User: The target is a LytR/AlgR family response regulator transcription factor from Pedobacter.

Target sequence: MKQLLDKNSKNKKAYNCVVIDDEPHVLFQISDYVSAVRKLKLVASFLKPVDGINFINSTNTRIDFLFLDISMQVLNGIETASLLRDKVQFLIFITAYEKYAIEAFHADCDAFVLKPISFEKLLNTVNLLLKKHHRLK

Starting minibinder: MSEERKMSPKALYKFAIFLLENRMPEKAEKLEKKIEKKGLDPEEAMDYHLEKGGEELMEIYEEIYEAYKSGDDEKVDEKLEELFEKMEEILS

Predicted complex (target, then binder):
């Protein structure tokens, strides 16, 4: 009798995340942070922007967060964002290059975070953006 | 074709706030608390400051960006402090 009243609500799949960074240690670190957050699901990670673009354009899965590095070839990161803007809900740059923040904001990124990123910084950024989420539904 | 892109007011605002957060985190936190107390989310706060700050704040955002491009860190800091004070006045 008690077991019939114990409704175990299944957790819905959390927010889907993709990480793109050409530095393997950073890609692992950000991916590990994402995997540690219960409400986030790491769907894929890519060392090369072209692989990330192909995945996002071909998937039927909604991508909620794209974590994207502006590498030392900054045009590639901003161009990648432009190609994917309409395919992802939130676009977050994580990069060492402070000077590109204005161009990233002009290209309508949702957040711009300087490396090194901490787990706390990633979590706070995600939580802040989720407060804006209901404006897009 | 005159396609020289000016940075939008929103981009200039976001850049100024980004620099304030990284260079003067205590001031940025104080400002964030006042914004929350006024019941504004970050996008509403941006719209509020762009509208209520008018030409005066717009000029400050532009000066921050120009000082940053020229590498004049002292001027960036000076203008960030001026921005903080004006934004707090507008929120009062």
């Amino acid at each position: 009798m008690k077991q019939l009243l114990d409704k175990n609500s299944k957790n819905k799949k959390a927010y889907n995340c993709v990480v793109i960074d050409d530095e393997p240690h950073v890609l692992f670190q950000i991916s590990d942070y994402v995997s540690a957050v219960r409400k986030l699901k790491l769907v894929a990670s890519f060392l090369k922007p072209v692989d990330g673009i192909n995945f996002i354009n071909s998937t039927n899965t909604r991508i909620d967060f794209l974590f994207l590095d502006i590498s030392m070839q900054v045009l590639n990161g901003i161009e990648t964002a432009s190609l994917l803007r309409d395919k992802v809900q939130f676009l977050i740059f994580i990069t060492a290059y402070e000077k590109y923040a204005i161009e990233a904001f002009h290209a309508d990124c949702d957040a711009f975070v300087l490396k090194p990123i901490s787990f706390e910084k990633l979590l706070n950024t995600v939580n802040l953006l989720l407060k804006k989420h209901h404006r897009l539904k | 074709m005159s396609e020289e892109r000016k940075m939008s007011p929103k981009a200039l605002y976001k850049f100024a706030i980004f620099l304030l957060e990284n260079r003067m985190p205590e001031k940025a936190e104080k400002l964030e608390k006042k914004i929350e107390k006024k019941g504004l989310d970050p996008e509403e706060a941006m719209d509020y400051h762009l509208e209520k700050g008018g030409e005066e704040l717009m000029e400050i955002y532009e000066e921050i960006y120009e000082a940053y491009k020229s590498g004049d860190d002292e001027k960036v800091d000076e203008k960030l402090e001026e921005l903080f004070e004006k934004m707090e006045e507008i929120l009062s």

Reply: All structures and outcomes here come from computational predictions of the binding interface, not from measurements.

User: Are the binder mutations A11L, F15N and Y68F together likely to strengthen binding?

Reply: No, they probably weaken it greatly. Originally, Ala11 rests against the target's Phe105 and His106, Phe15 covers its Ala101 and Ile102, and Tyr68 hydrogen-bonds to its Glu98 and the backbone of its Lys99. The mutant cannot be placed reliably. Crowding at 11, polarity at 15 and the missing hydroxyl at 68 could each contribute.

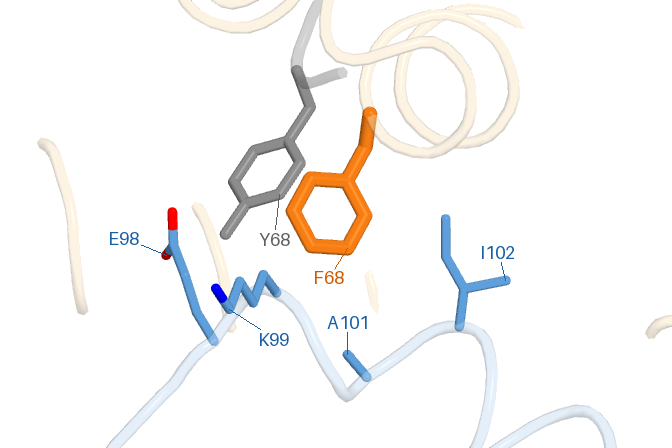
Y68F near target Glu98, Lys99 and Ile102, with the old side chain gray, the new one orange and target residues blue. Throughout, dashed lines are the polar contacts of just the one model drawn; only those that persist from model to model count as bonds in the text.

User: Do F18Y, R23H and Y68D make the binder bind better?

Reply: No, predicted binding is far worse, with no dependable bound arrangement. Binder Phe18 lies against target Glu98, Ala101, Phe105, Phe112 and Leu114, a mostly hydrophobic patch. Arg23 and Tyr68 both bond to target Glu98, so the mutant may trade two favorable partners for charge repulsion from Asp68.

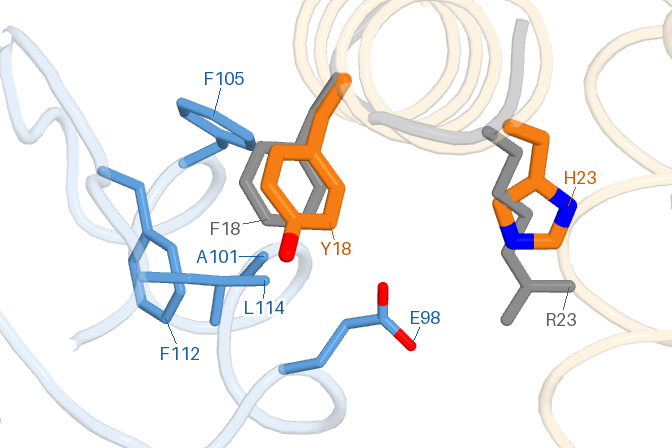
F18Y and R23H laid onto the earlier pose, near target Glu98, Phe105 and Phe112.

User: Gain, loss or no change from A11Y, F18I and E43Q?

Reply: A large predicted loss, and the binder's placement becomes uncertain. Tyrosine adds bulk beside target Phe105 and His106, while isoleucine takes the aromatic ring off the hydrophobic patch. The binder's loop residue Glu43 only grazes target Lys132, making it a less obvious suspect.

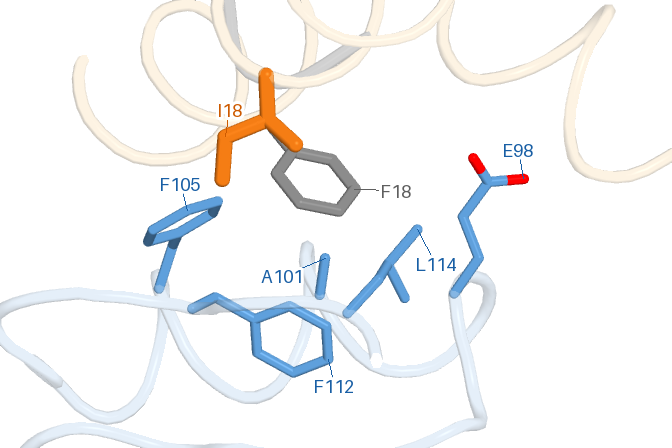
F18I laid onto the earlier pose, near target Phe105, Phe112 and Leu114.

User: Is binding worse or better with A11N alone?

Reply: Worse, by prediction. A larger, polar amide replaces the helix 1 methyl group that meets target Phe105 and His106. It may fit poorly in this setting, but there is no trustworthy complex to show how.

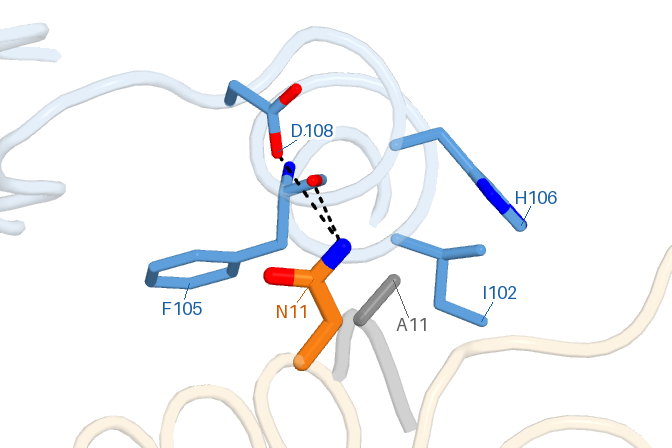
A11N beside target Phe105, His106 and Asp108.

User: What happens to binding in the F18W mutant?

Reply: It likely drops sharply, and no clear binding mode emerges. Tryptophan keeps an aromatic ring facing target Phe105 and Phe112, but the starting interface may be unable to accommodate the larger indole.

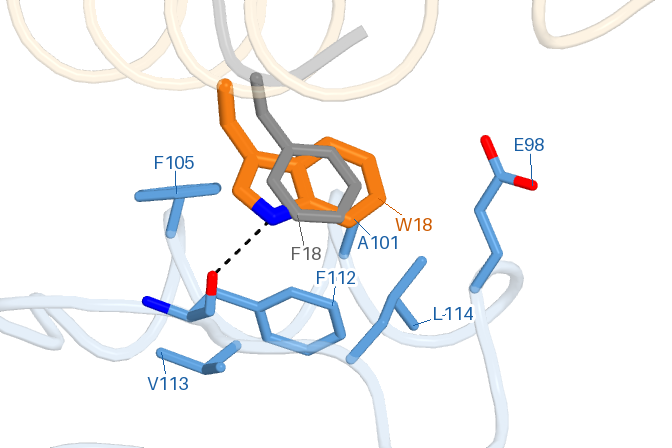
F18W near target Ala101, Phe105, Phe112 and Leu114.

User: Are F18E, L19W, N22H and Y65V likely to strengthen binding?

Reply: No, they probably weaken it severely, leaving the complex unresolved. Glu18 would put a charge on the hydrophobic patch. The mutant also alters Leu19 against target Glu98, Asn22 at the edge of target Leu114, and Tyr65 against target Ile102, so no single mutation can be blamed.

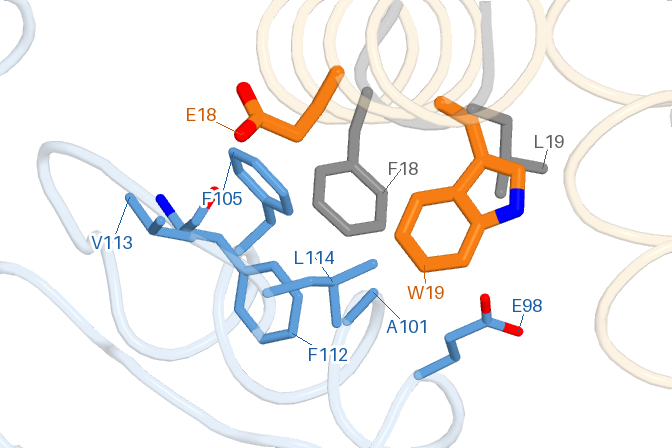
F18E and L19W near target Glu98, Phe105 and Phe112.

User: Does the binder bind better with M7F, F18W, M46K and Y65L?

Reply: Yes, predicted binding goes up, and this mutant replaces the starting design as the incumbent. In the binder's first loop, Phe7 keeps methionine's contacts with target Ile102 and His106 and adds Glu103. Trp18 retains the hydrophobic patch and hydrogen-bonds to the backbone of target Phe112, something a phenyl ring cannot do. Leu65 still meets target Ile102, and Lys46 makes no lasting contact.

Elsewhere, binder Lys10 gains a salt bridge to target Asp108, while Arg23 loses its bridge and Tyr68 its backbone bond. Since F18W alone was harmful, the accompanying mutations may help accommodate the indole.

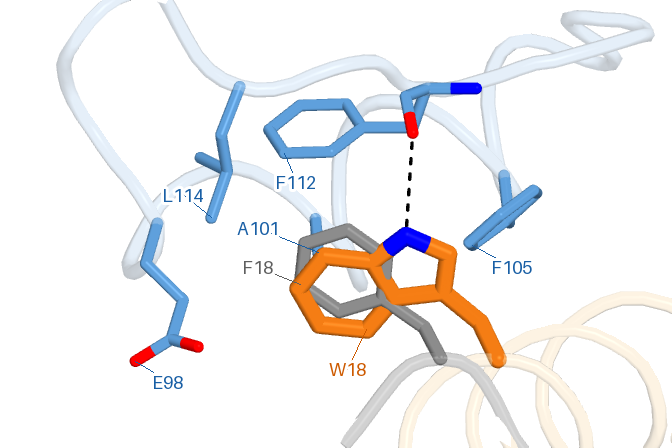
F18W near target Glu98, Phe105, Phe112 and Leu114.

User: Gain, loss or no change from F7L, S8H, W18F and N22E?

Reply: A large computed loss. Leu7 only brushes target His106, although the neighboring His8 now meets target Ile102 and His106. Phe18 lacks the backbone hydrogen bond and leaves target Glu98, Ala101 and Leu114, settling against Phe105, Ala111 and Phe112. A new salt bridge from Glu22 to target Lys121 apparently cannot compensate.

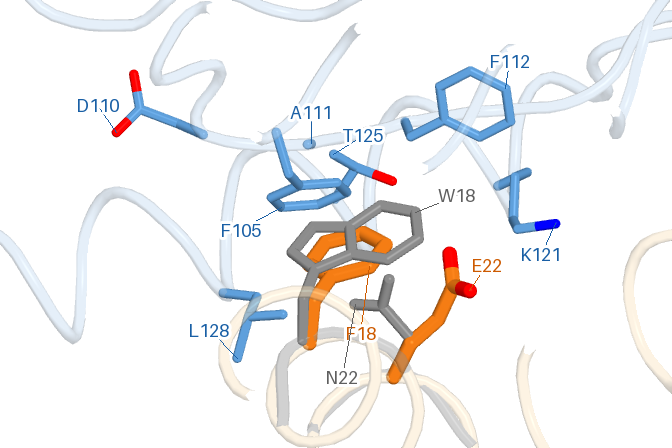
W18F and N22E near target Phe105, Phe112 and Lys121, with the old binder laid onto the new pose.

User: Is binding worse or better with F7K, F15I and H49F?

Reply: Much worse in the prediction, which finds no convincing placement. Binder Phe7 and Phe15 both cover target Ile102, so exchanging their rings for a charged chain and a smaller, branched one plausibly breaks up that cluster. His49 sits in a binder loop with no regular target contact.

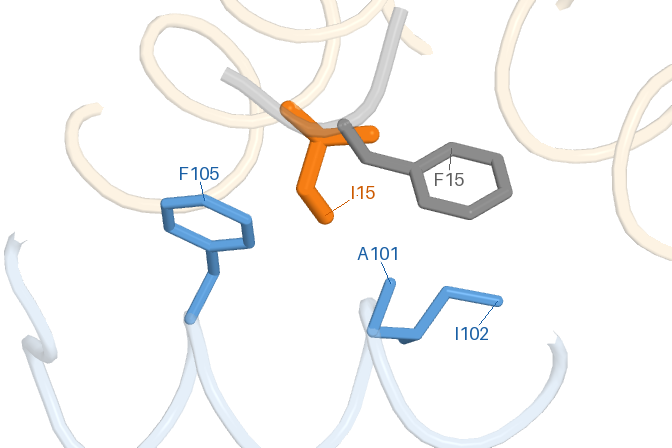
F15I near target Ala101, Ile102 and Phe105.

User: What happens to binding with A11N, L40K and M87H?

Reply: It likely goes up, and all three join the incumbent. The binder shifts, and Asn11 hydrogen-bonds to the backbone of target Phe105 while touching Asp108 in place of His106. Lys40 and His87 make no stable contact. Binder Lys14 gains a salt bridge to target Asp108, Arg5 reaches target His106 and Phe7 reaches target Phe105, while some packing on the target's Glu103, Ala101 and Leu114 is lost.

A11N hurt the starting design, so its effect seems to depend on the surrounding sequence.

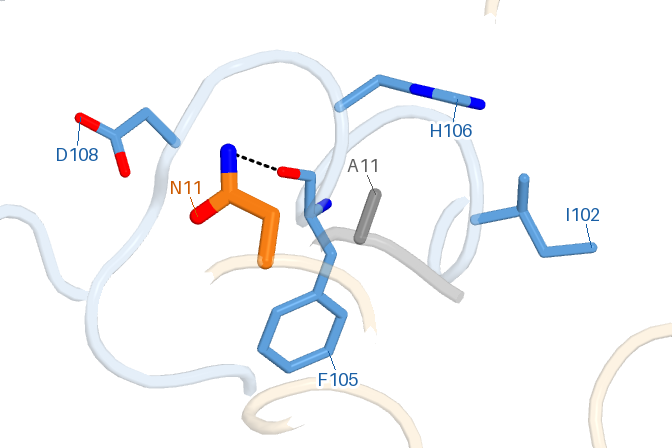
A11N near target Ile102, Phe105, His106 and Asp108.

User: Are G39A, E51Q and Y68L likely to strengthen binding?

Reply: No, they probably weaken it substantially. Leu68 in helix 3 lies against target Glu98 and Lys99 but cannot make tyrosine's hydrogen bond to Glu98. Positions 39 and 51 have little or no target contact. The binder moves, recovering Arg23's salt bridge but losing Lys10's and the new contacts of Arg5 and Phe7. Tyr68 may help hold the orientation, though this mutant does not isolate it.

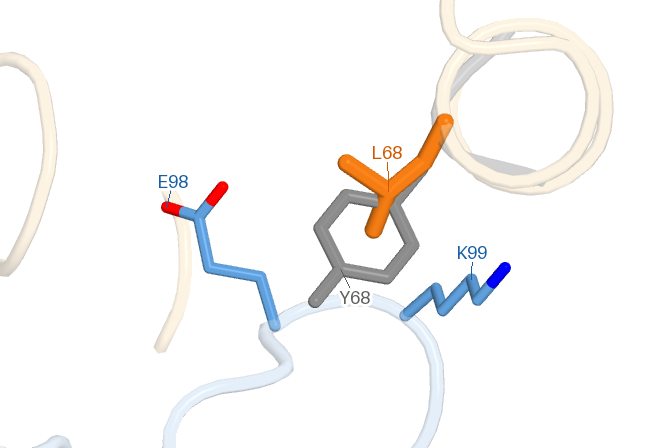
Y68L near target Glu98 and Lys99, with the old binder laid onto the new pose.

User: Does F7Y make the binder bind better?

Reply: No, it is expected to bind far worse. Phe7 nestles against target Ile102, Phe105 and His106, and adding just a hydroxyl leaves no reliable complex. That polar group may lack room or a hydrogen-bonding partner there.

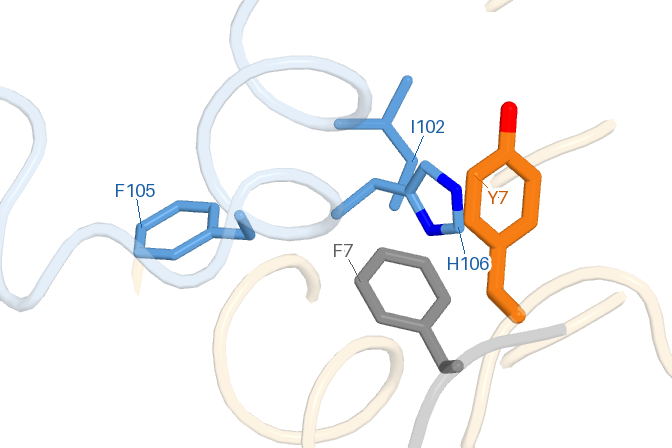
F7Y near target Ile102, Phe105 and His106.

User: Gain, loss or no change from F15L, I35V and L65R?

Reply: A large modelled loss. Leu15 still covers target Ile102 and Phe105 and adds Ala101, but the shorter Val35 in helix 2 loses target Arg135, and Arg65 hardly reaches target Ile102, a hydrophobic partner ill suited to a charge. The binder shifts, and its Lys14 loses a salt bridge to target Asp110. Several losses probably add up.

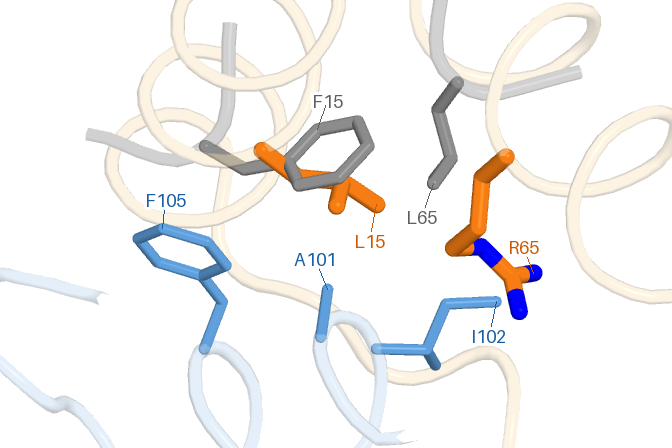
F15L and L65R near target Ala101, Ile102 and Phe105.

User: Is binding worse or better with R5H, K14R, F15H and Y68L?

Reply: Far worse, as predicted, with no well-defined docking. In the incumbent, Lys14 lies along target Phe105, bridges the target's Asp108 and Asp110, and bonds to its Cys109 backbone. Arginine keeps the charge but may not fit that network. His15 is also more polar than phenylalanine, Leu68 lacks the hydroxyl, and His5 replaces the arginine touching target His106, so the causes cannot be separated.

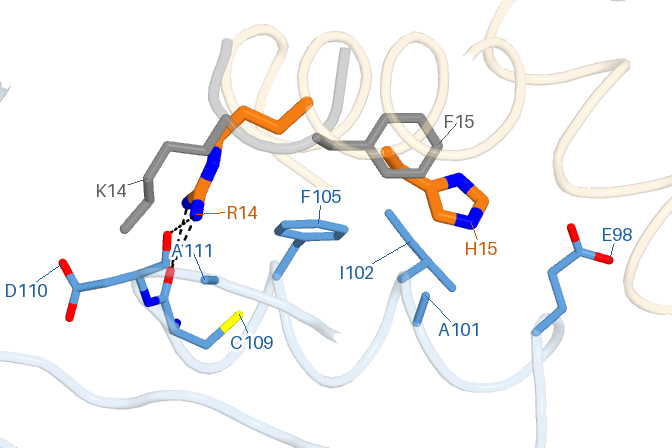
K14R and F15H near target Ile102, Phe105, Cys109 and Asp110.

User: What happens to binding in the K10F mutant?

Reply: It likely goes down. Lys10 in helix 1 pairs with target Asp108, whereas Phe10 finds no consistent partner. Salt bridges from binder Lys14 to target Asp110 and binder Glu32 to target Arg135 also disappear, as does Arg5's contact, suggesting that this charge steadies the wider interface.

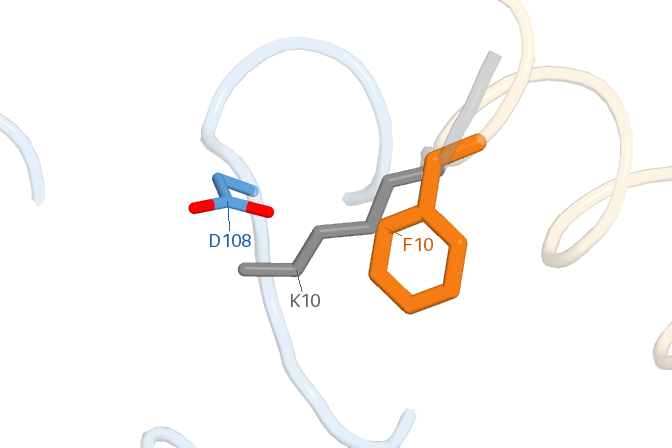
K10F near target Asp108.

User: Is E88M likely to strengthen binding?

Reply: Yes, likely, and it enters the incumbent. Neither glutamate nor methionine at this helix 4 position touches the target consistently, so the contacts do not explain the gain.

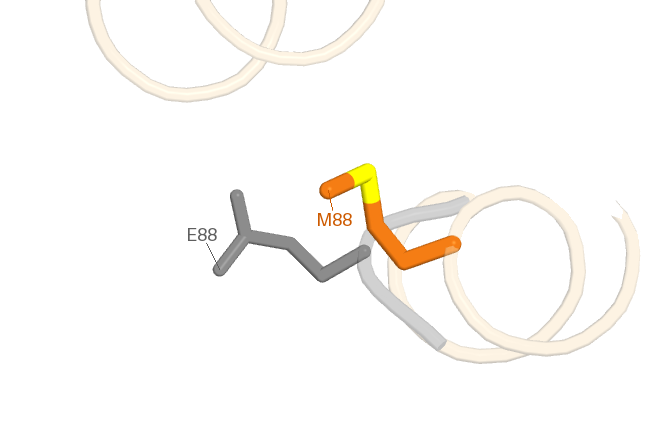
E88M, with no target residue close enough to draw.

User: Does E3Y make the binder bind better?

Reply: No, predicted binding stays about the same. This loop position does not engage the target with either side chain, and the incumbent keeps Glu3.

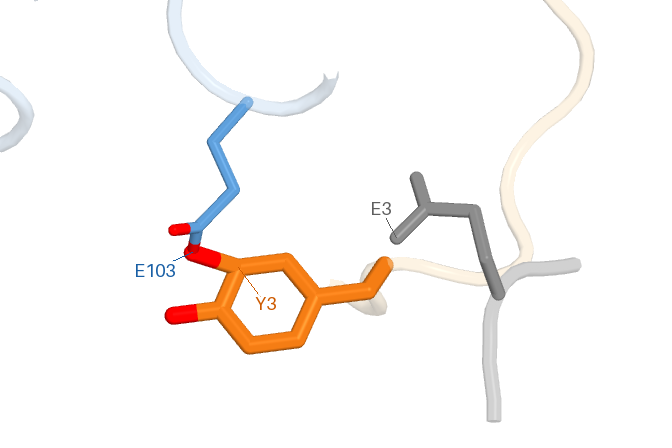
E3Y near target Glu103, with the old binder laid onto the new pose.

User: Gain, loss or no change from N11P, M58F and M88E?

Reply: A large predicted loss, without a credible bound structure. Proline removes the amide that bonds to the backbone of target Phe105 and may distort helix 1. Met58 has no persistent target contact, and M88E undoes an earlier gain. The incumbent stands.

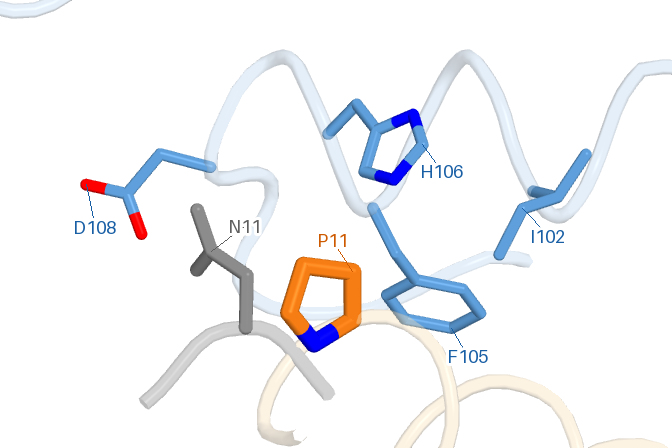
N11P near target Phe105, His106 and Asp108.

User: Which design comes out best, and what does this target want from a binder?

Reply: The best carries M7F, A11N, F18W, L40K, M46K, Y65L, M87H and E88M. It is predicted to bind far better than the start, with a confidently modelled interface.

Final sequence: MSEERKFSPKNLYKFAIWLLENRMPEKAEKLEKKIEKKGKDPEEAKDYHLEKGGEELMEIYEEILEAYKSGDDEKVDEKLEELFEKHMEILS

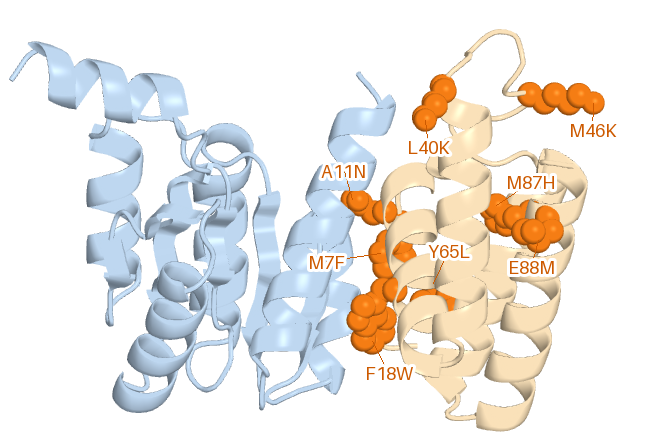
The final complex, with the target pale blue, the binder pale orange and side chains that differ from the start as orange spheres.

The predictions favor hydrophobic cover for the target's Ile102, Phe105 and Phe112, supplied by binder Phe7, Phe15, Trp18 and Leu65. Around this they favor hydrogen bonds from Trp18 and Asn11 to the target backbone, and from Tyr68 to target Glu98. Binder lysines at 10 and 14 complement target Asp108 and Asp110, while binder Glu21 and Glu32 pair with target Lys132 and Arg135.

They disfavor a hydroxyl on Phe7 and phenylalanine in place of Lys10. Polar residues at 15, charges at 7, 18 or 65, proline at 11 and replacements for Tyr68 also look unfavorable, though they appear only in combinations. Trp18 and Asn11 each lower predicted binding alone in the starting design, so they are favored only alongside the other retained mutations.